Interviewer: The target is a DUF3846 domain-containing protein: MSTTCTALVIPARLGDALKTVALEATTNTLQQLVGGHLESVSRGDWHVYLNAEGHLMNLPANIRAAQLIREAGLDLSDAARGTAVFLGRTERGGEADVPEHLLRRAAEMFGSPLAA

The starting nanobody, numbered sequentially, is: QVQLQESGGGLVQAGGSLRLSCAVSGSIRSFDSVDWYRQAPGKQRELVASLTNGGTTNYADSVKGRFTITRDNAKNTVYLQMNSLKPEDTAVYYCHARRRDPDDPDISYSYWGQGTQVTVSS

The two are predicted to dock like this:
């Protein structure tokens, strides 16, 4: 049984392209992507994973992630630091592909993500 | 900043017991719930047990009667007592803390530990 999901990954560095990544959405895989312990913020059919120690580790602010999150209805101005990983949520709270509406908005704001 | 650290995992024979601990930085009462999740290879992460700040517990059907979640507020620690362990309980177990946004009930904030491996041999 496959647990592979398509995630939208937004690096903090503006020079690094947005990516869509097919991944097994395990806590370990997500921790490796964000570089530390996980925190997440959920709303409706999506959530975003961030490094829970982003301030302690002095990770750079992720302006693009913060803007996308604001467009999706959350104000996390200075809380989004380091790599941000967006995934969808099932009604039971499980992991799902990042919703198409979020991908479309990200493409409008920052250019189409590169398939990885 | 929130930090969660699990301990107590290990290898145990079927029918055995383990007690997992999760140390929470700061005040455990600041969260709406502290929970245990688990994830086995090739499966989605599943909620195992939940304990609200008000003391309400919920368990996955697969663990009811065998697992018990408790907390010690003075030590800011949550425990998962796992009895009558079965091979299908083999997974990485994650401590999870949740806080709902006070202004918008559709928004929640989650914090995760690094996980502790539980392996149940037959």
């Amino acid at each position: 049984m496959s647990t592979t999901c398509t995630a939208l990954v937004i690096p903090a560095r503006l020079g690094d392209a947005l990516k869509t990544v097919a991944l097994e959405a395990t806590t370990n895989t997500l921790q490796q992507l964000v570089g530390g312990h996980l925190e997440s913020v959920s709303r409706g059919d999506w959530h975003v994973y961030l490094n829970a120690e982003g301030h302690l580790m002095n990770l750079p602010a992720n302006i693009r992630a913060a803007q996308l999150i604001r467009e999706a209805g959350l104000d996390l101005s200075d809380a989004a630091r380091g790599t941000a990983v967006f995934l969808g949520r099932t009604e039971r709270g499980g992991e799902a592909d990042v919703p198409e509406h979020l991908l479309r908005r990200a493409a409008e704001m920052f250019g189409s993500p590169l398939a990885a | 900043q929130v930090q969660l650290q699990e301990s107590g995992g290990g290898l145990v024979q079927a029918g055995g017991s383990l007690r997992l601990s999760c140390a929470v930085s700061g005040s455990i009462r600041s969260f709406d719930s502290v929970d245990w999740y688990r994830q086995a290879p090739g499966k989605q992460r599943e909620l195992v047990a939940s304990l609200t700040n008000g003391g309400t517990t919920n368990y996955a059907d697969s663990v009811k009667g065998r697992f018990t979640i408790t907390r010690d507020n003075a030590k800011n620690t949550v425990y998962l007592q796992m009895n009558s362990l079965k091979p299908e309980d083999t997974a990485v177990y994650y401590c999870h803390a949740r806080r709902r946004d006070p202004d918008d009930p559709d928004i929640s904030y989650s914090y995760w530990g690094q996980g502790t491996q539980v392996t149940v041999s037959s």

Designer: The structures and binding effects here, however plausible, are computed rather than measured.

Interviewer: In the binder's CDR3, I107 rests against target R43 and L74, and S110 forms a backbone hydrogen bond with target S40. What's the outcome of I107Q with S110Y?

Designer: A large predicted reduction, so the start remains the reference. No reliable binding arrangement emerges, and the blame can't be divided.

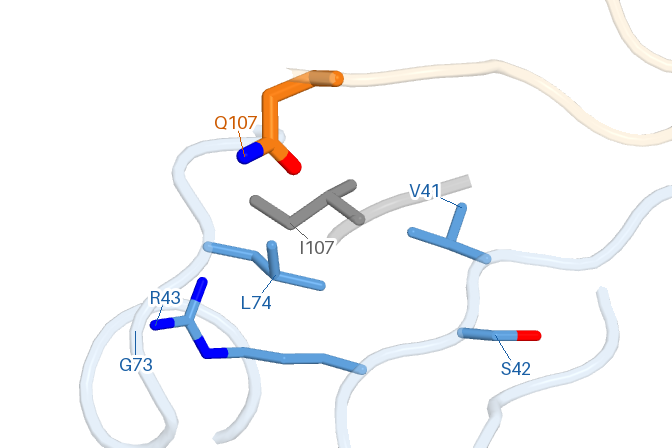
I107Q overlaid on the earlier pose near R43 and L74, with old side chain gray, new orange and target residues blue. The close-ups each come from a single predicted structure, whose polar contacts are dashed; the text counts only contacts that most of the models share.

Interviewer: D104 forms a salt bridge with target R43, S108 pairs backbones with target S42, and Y109 contacts target V41. Should D104M, S108L and Y109R improve things?

Designer: No, expect a steep decline. L108 keeps the pairing, M104 meets target D75, and R109 bridges to target E39 and D78. Binder D106 takes over the R43 bridge, but I107 loses R43. New charge pairs may not repay lost packing.

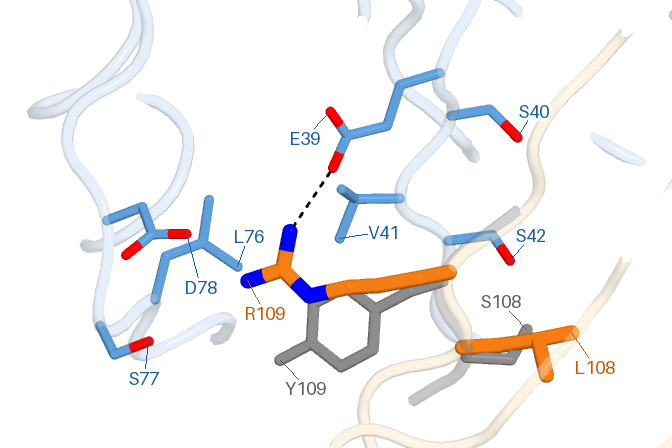
Y109R and S108L near target E39, V41, S42 and D78.

Interviewer: Both serines bond to the target's backbone. Can I order S108T with S110Y without losing binding?

Designer: No, predicted binding drops sharply. Both bonds survive, while binder G113 loses its hydrogen bond to target Q31. That hardly explains so large a fall.

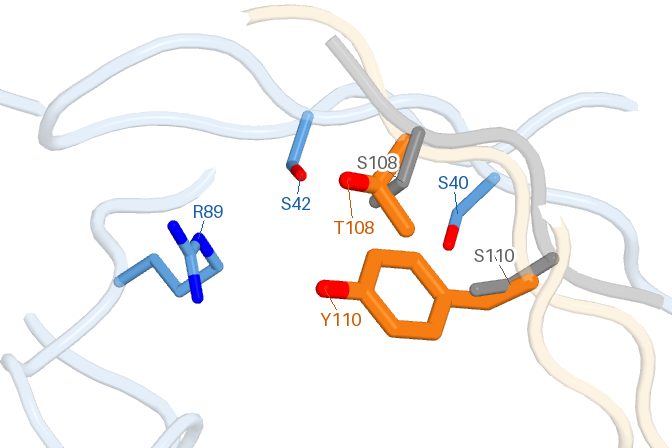
S110Y and S108T with target S40, S42 and R89.

Interviewer: R100 has no lasting target contact, while I107 sits on target R43 and L74. Would R100I with I107T bind better or worse?

Designer: Neither; about the same is predicted. I100 stays uninvolved. T107 hydrogen-bonds to R43 and still touches L74, perhaps because it keeps a methyl group.

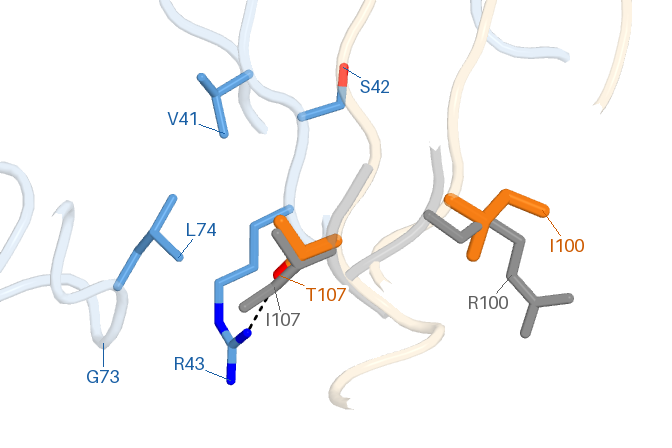
I107T and R100I, with target R43 and L74.

Interviewer: D106 only grazes target S42, R43 and G44. Where does D106E with I107S land relative to the reference?

Designer: Below it, in the prediction. E106 gains a salt bridge to R43, and S107 makes the same contacts as threonine. Serine may offer too little nonpolar surface, though E106 could contribute.

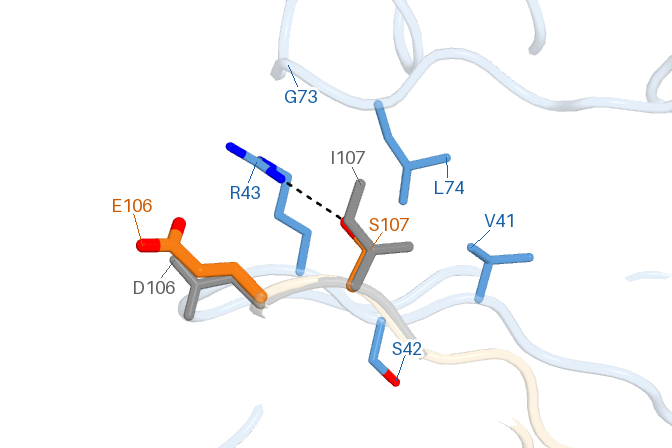
I107S and D106E near target R43 and L74.

Interviewer: Is I107V with S108T, at the contacts with target R43, L74 and S42, better, worse or the same?

Designer: The same, as modelled. Valine preserves the packing and threonine the backbone bond. Tolerance of T108 here suggests S110Y caused the earlier fall when they were paired.

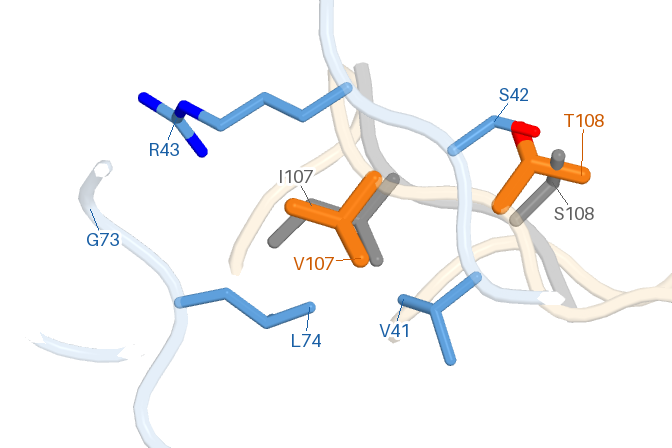
I107V and S108T near target S42, R43 and L74.

Interviewer: What's the outcome of D104E, Y109F and S110L, whose original residues engage target R43, V41 and S40?

Designer: A large predicted reduction, with no dependable placement. The first two edits are conservative, making leucine the suspect, though it isn't isolated.

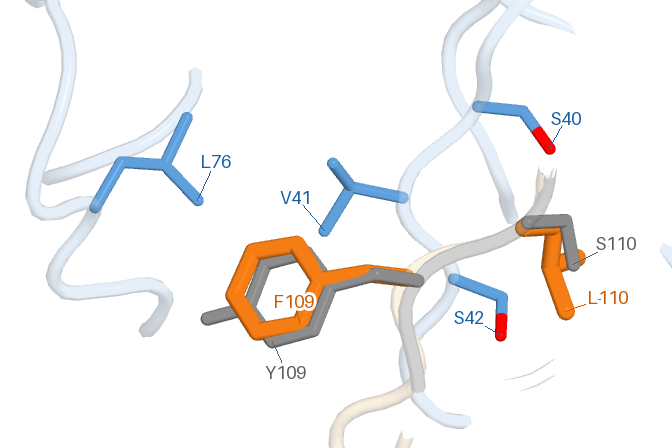
S110L and Y109F near target S40, V41 and L76.

Interviewer: Should D106E, Y109G and S110D help, replacing a glancing contact and those with target V41 and S40?

Designer: No, expect a severe decline. The complex is left uncertain. Glycine removes the ring that covers V41 and may loosen the binder's strand.

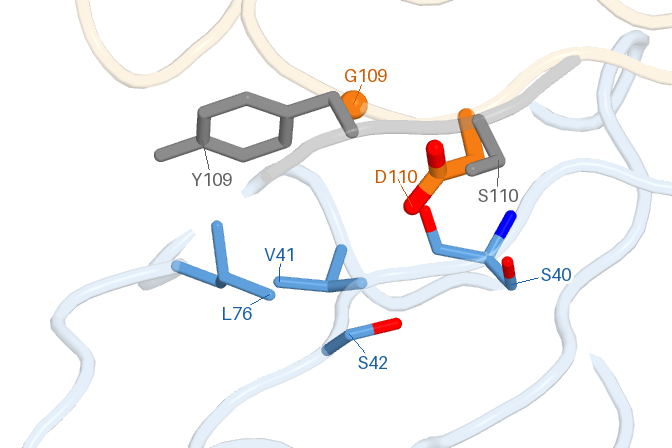
S110D and Y109G overlaid on the earlier pose near target S40 and V41.

Interviewer: D104 and I107 both engage target R43. Can I safely order D104Y with I107F?

Designer: Yes, predicted binding holds steady. Y104 meets target L74, and F107 spreads over R43, A72, G73 and L74. Binder D106 picks up the salt bridge, but framework contacts with target T3 and Q31 disappear, possibly offsetting the gains.

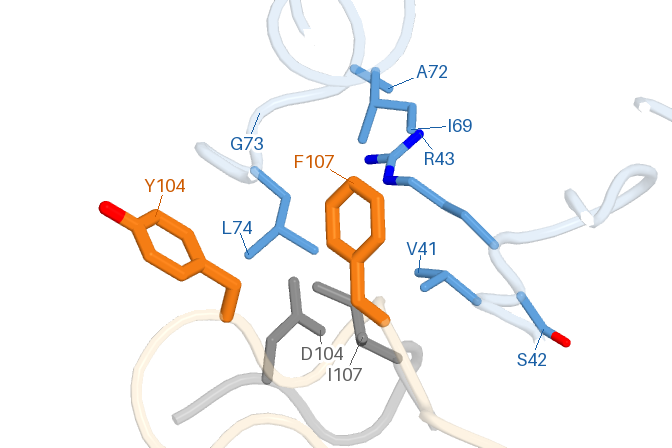
I107F and D104Y near target R43, A72, G73 and L74.

Interviewer: S108 pairs with target S42, and Y111 lies against target E39. Would S108H with Y111E bind better or worse?

Designer: Far worse than the reference, by prediction. H108 keeps the pairing, but E111 puts negative charge beside E39, so repulsion is a likely cause. Binder G113 also loses target Q31.

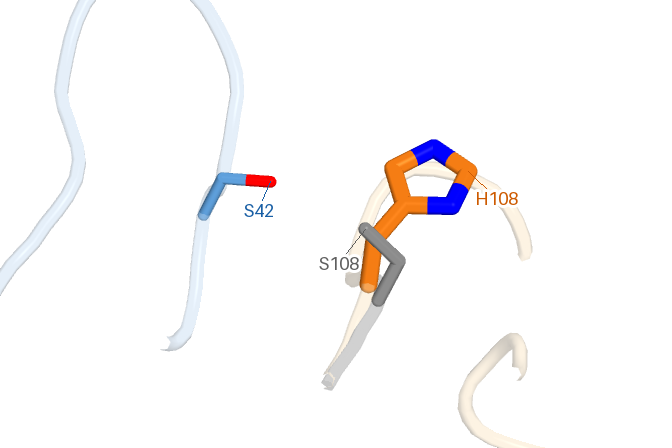
S108H beside target S42.

Interviewer: Where does D104P with S110G land, changing the residues bonded to target R43 and S40?

Designer: Far below the reference, with no convincing modelled complex. Proline cannot form the salt bridge, and glycine's flexibility may undermine strand pairing.

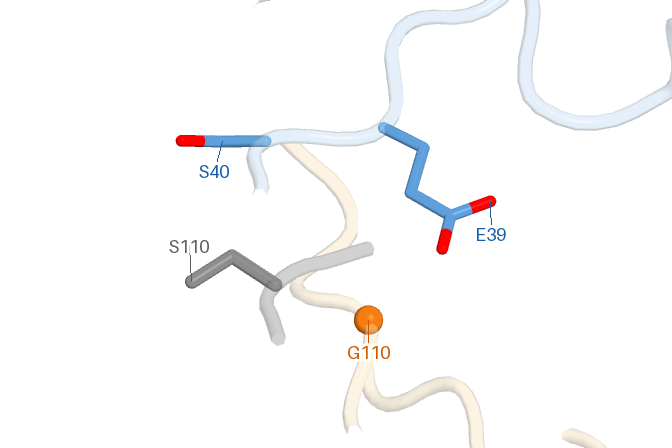
S110G near target E39 and S40.

Interviewer: Is S108N with S110L, at the backbone bonds to target S42 and S40, better, worse or the same?

Designer: Much worse, as computed, and the binder's position is unresolved. Leucine at 110 again accompanies a collapse, which strengthens the suspicion.

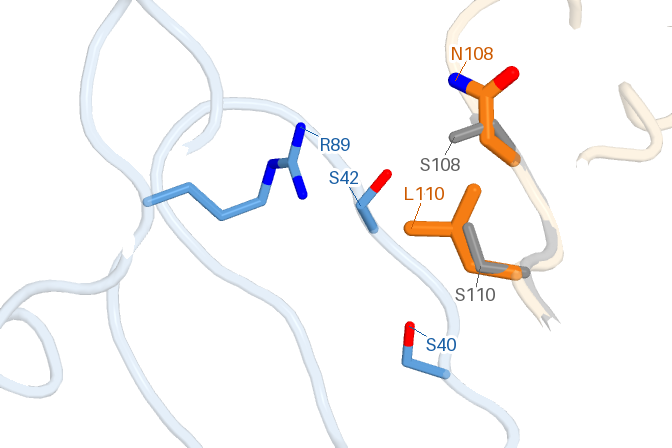
S110L and S108N with target S40, S42 and R89.

Interviewer: D106 skims target R43, and I107 leans on it. What's the outcome of D106P with I107R?

Designer: A large predicted reduction, without a trustworthy structure. Arginine may be repelled by R43, and proline may distort the loop.

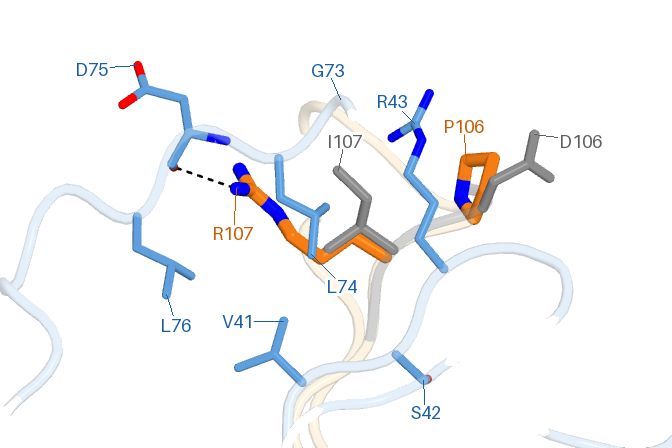
I107R and D106P near target R43 and L74.

Interviewer: Y109 covers target V41 and S110 pairs with target S40. Should Y109S with S110I improve binding?

Designer: No, expect a steep decline. No clear binding mode appears. Losing the ring could matter, as could a branched, nonpolar side chain beside S40.

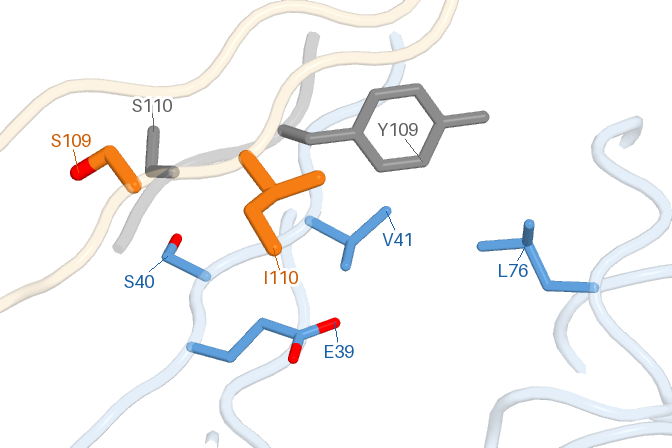
S110I and Y109S near target S40 and V41.

Interviewer: I107 touches target R43 and L74, and S110 bonds to target S40. Can I order I107W with S110H without losing binding?

Designer: Yes, binding is predicted to improve, and this becomes the reference. W107 nestles among target V41, S42, R43, W46, I69, A72, G73 and L74, apparently filling a largely nonpolar pocket. H110 keeps the backbone bond, touches S40 and V41, and hydrogen-bonds to S42. Binder D106 gains a bridge to R43, although framework links to target E53 and L38 are lost. Either edit, or both, could be responsible.

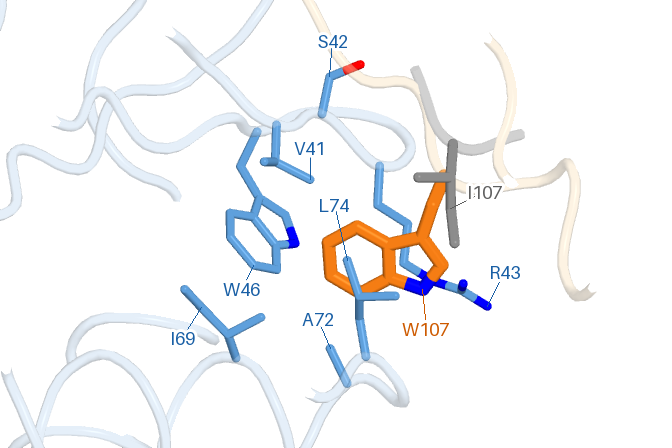
I107W among target V41, R43, W46, I69, A72 and L74.

Interviewer: D101 brushes target L74, and S108 pairs with target S42. Would D101E with S108D bind better or worse than this reference?

Designer: Neither; predicted binding is about the same. E101 reaches L74 and D108 keeps the pairing, which probably depends little on the side chain.

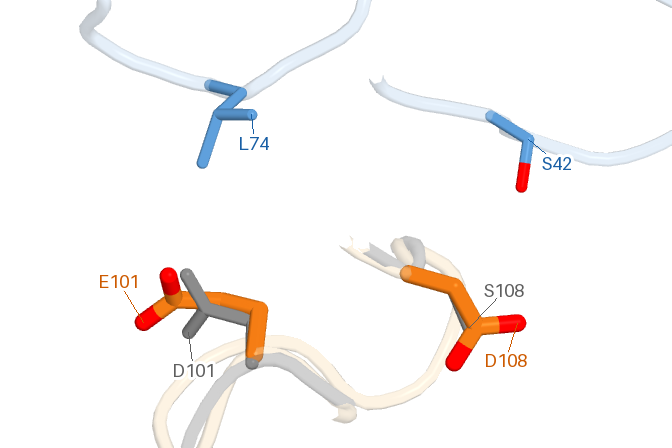
S108D and D101E with target S42 and L74.

Interviewer: Where does D101N with Y111F land, given the original residues' contacts with target L74 and E39?

Designer: On par, in the prediction. N101 and F111 only skim those residues, suggesting that neither the charge at 101 nor the hydroxyl at 111 is essential.

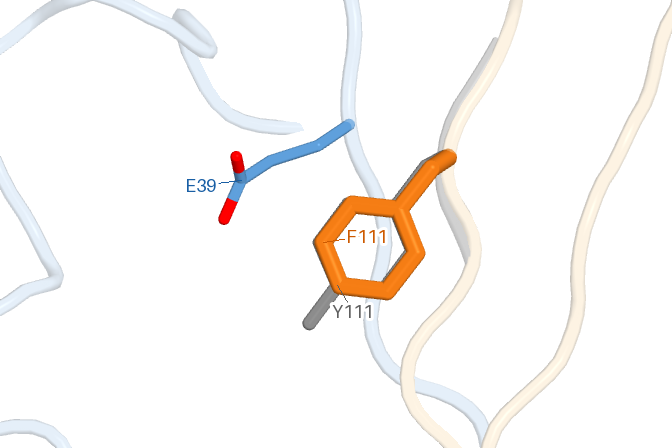
Y111F beside target E39.

Interviewer: D106 now bridges to target R43, S108 pairs with target S42, and Y111 meets target E39. Is D106Q with S108Y and Y111L better, worse or the same?

Designer: Better, by prediction, so all three carry into the reference. Q106 lies against R43 and hydrogen-bonds to it, Y108 keeps the pairing, and L111 makes only light contact. Binder W112 regains its backbone bond with target L38 and bonds to S40, while binder Q3 recovers target E53. Both salt bridges to R43 vanish. The strand may sit better, but no single edit earns the credit.

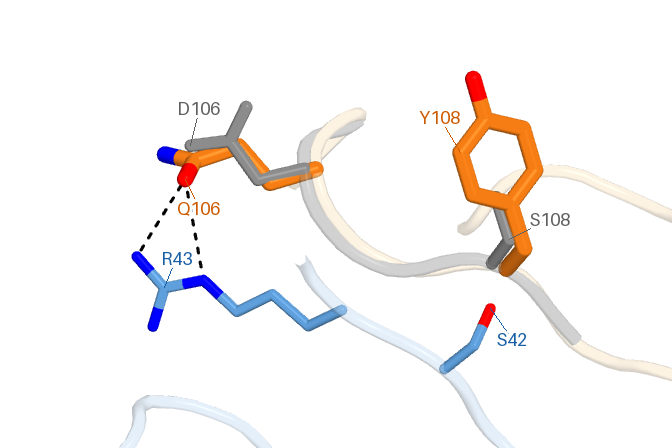
D106Q and S108Y with target S42 and R43.

Interviewer: Q106 holds target R43, W107 fills the pocket, and H110 bonds to target S40 and S42. What's the outcome of Q106Y, W107M and H110S?

Designer: A large predicted reduction, with no settled complex. Serine served at 110 originally, but removing the histidine and tryptophan together probably strips away key support, and Y106 may add to the damage.

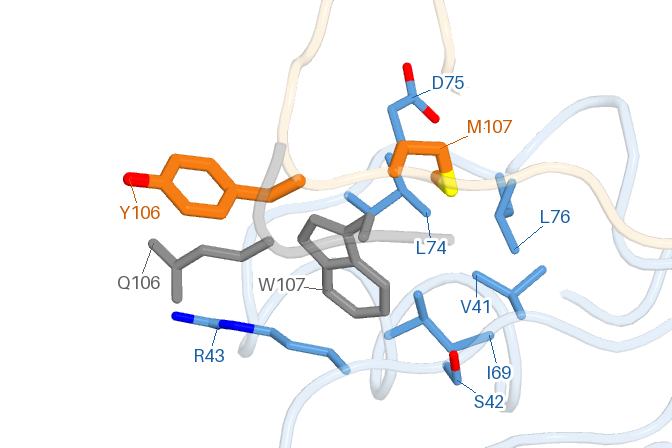
W107M and Q106Y overlaid on the earlier pose near target R43, I69 and L74.

Interviewer: Which design is best overall?

Designer: The one carrying D106Q, I107W, S108Y, S110H and Y111L. It is predicted to bind better than the start, with moderate confidence in its interface: QVQLQESGGGLVQAGGSLRLSCAVSGSIRSFDSVDWYRQAPGKQRELVASLTNGGTTNYADSVKGRFTITRDNAKNTVYLQMNSLKPEDTAVYYCHARRRDPDDPQWYYHLWGQGTQVTVSS

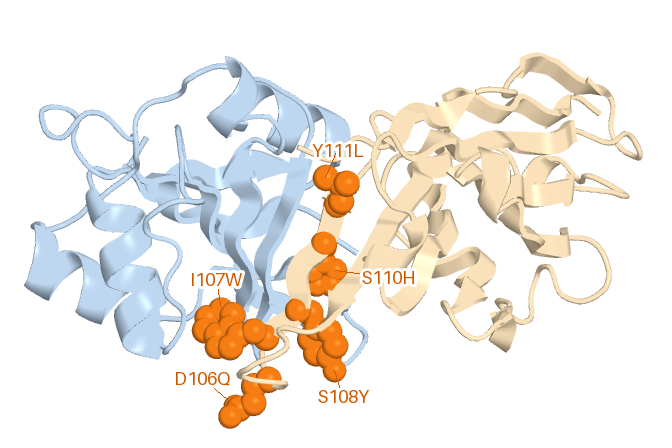
The final complex, target pale blue and binder pale orange, with changed side chains as orange spheres.

Interviewer: What does this target want from a binder?

Designer: The predictions favor backbone pairing from binder 108, 110 and 112 to target S42, S40 and L38. Beside that strand, they favor tryptophan at 107 in the pocket around target W46, I69 and L74, together with histidine at 110. Y109 over target V41 is worth keeping, as every variant replacing it falls sharply, though always alongside other edits. Position 108 accepts varied side chains, 111 accepts phenylalanine or leucine, and neutral glutamine at 106 can engage target R43 without a salt bridge.

The framework contributes throughout, with binder R45 holding target T27, Y49 and E95, and Q114 holding target H37. The predictions discourage negative charge at 111 beside target E39, positive charge at 107 beside target R43, and tyrosine, leucine, isoleucine, aspartate or glycine at 110, although all of these warnings come from combined edits.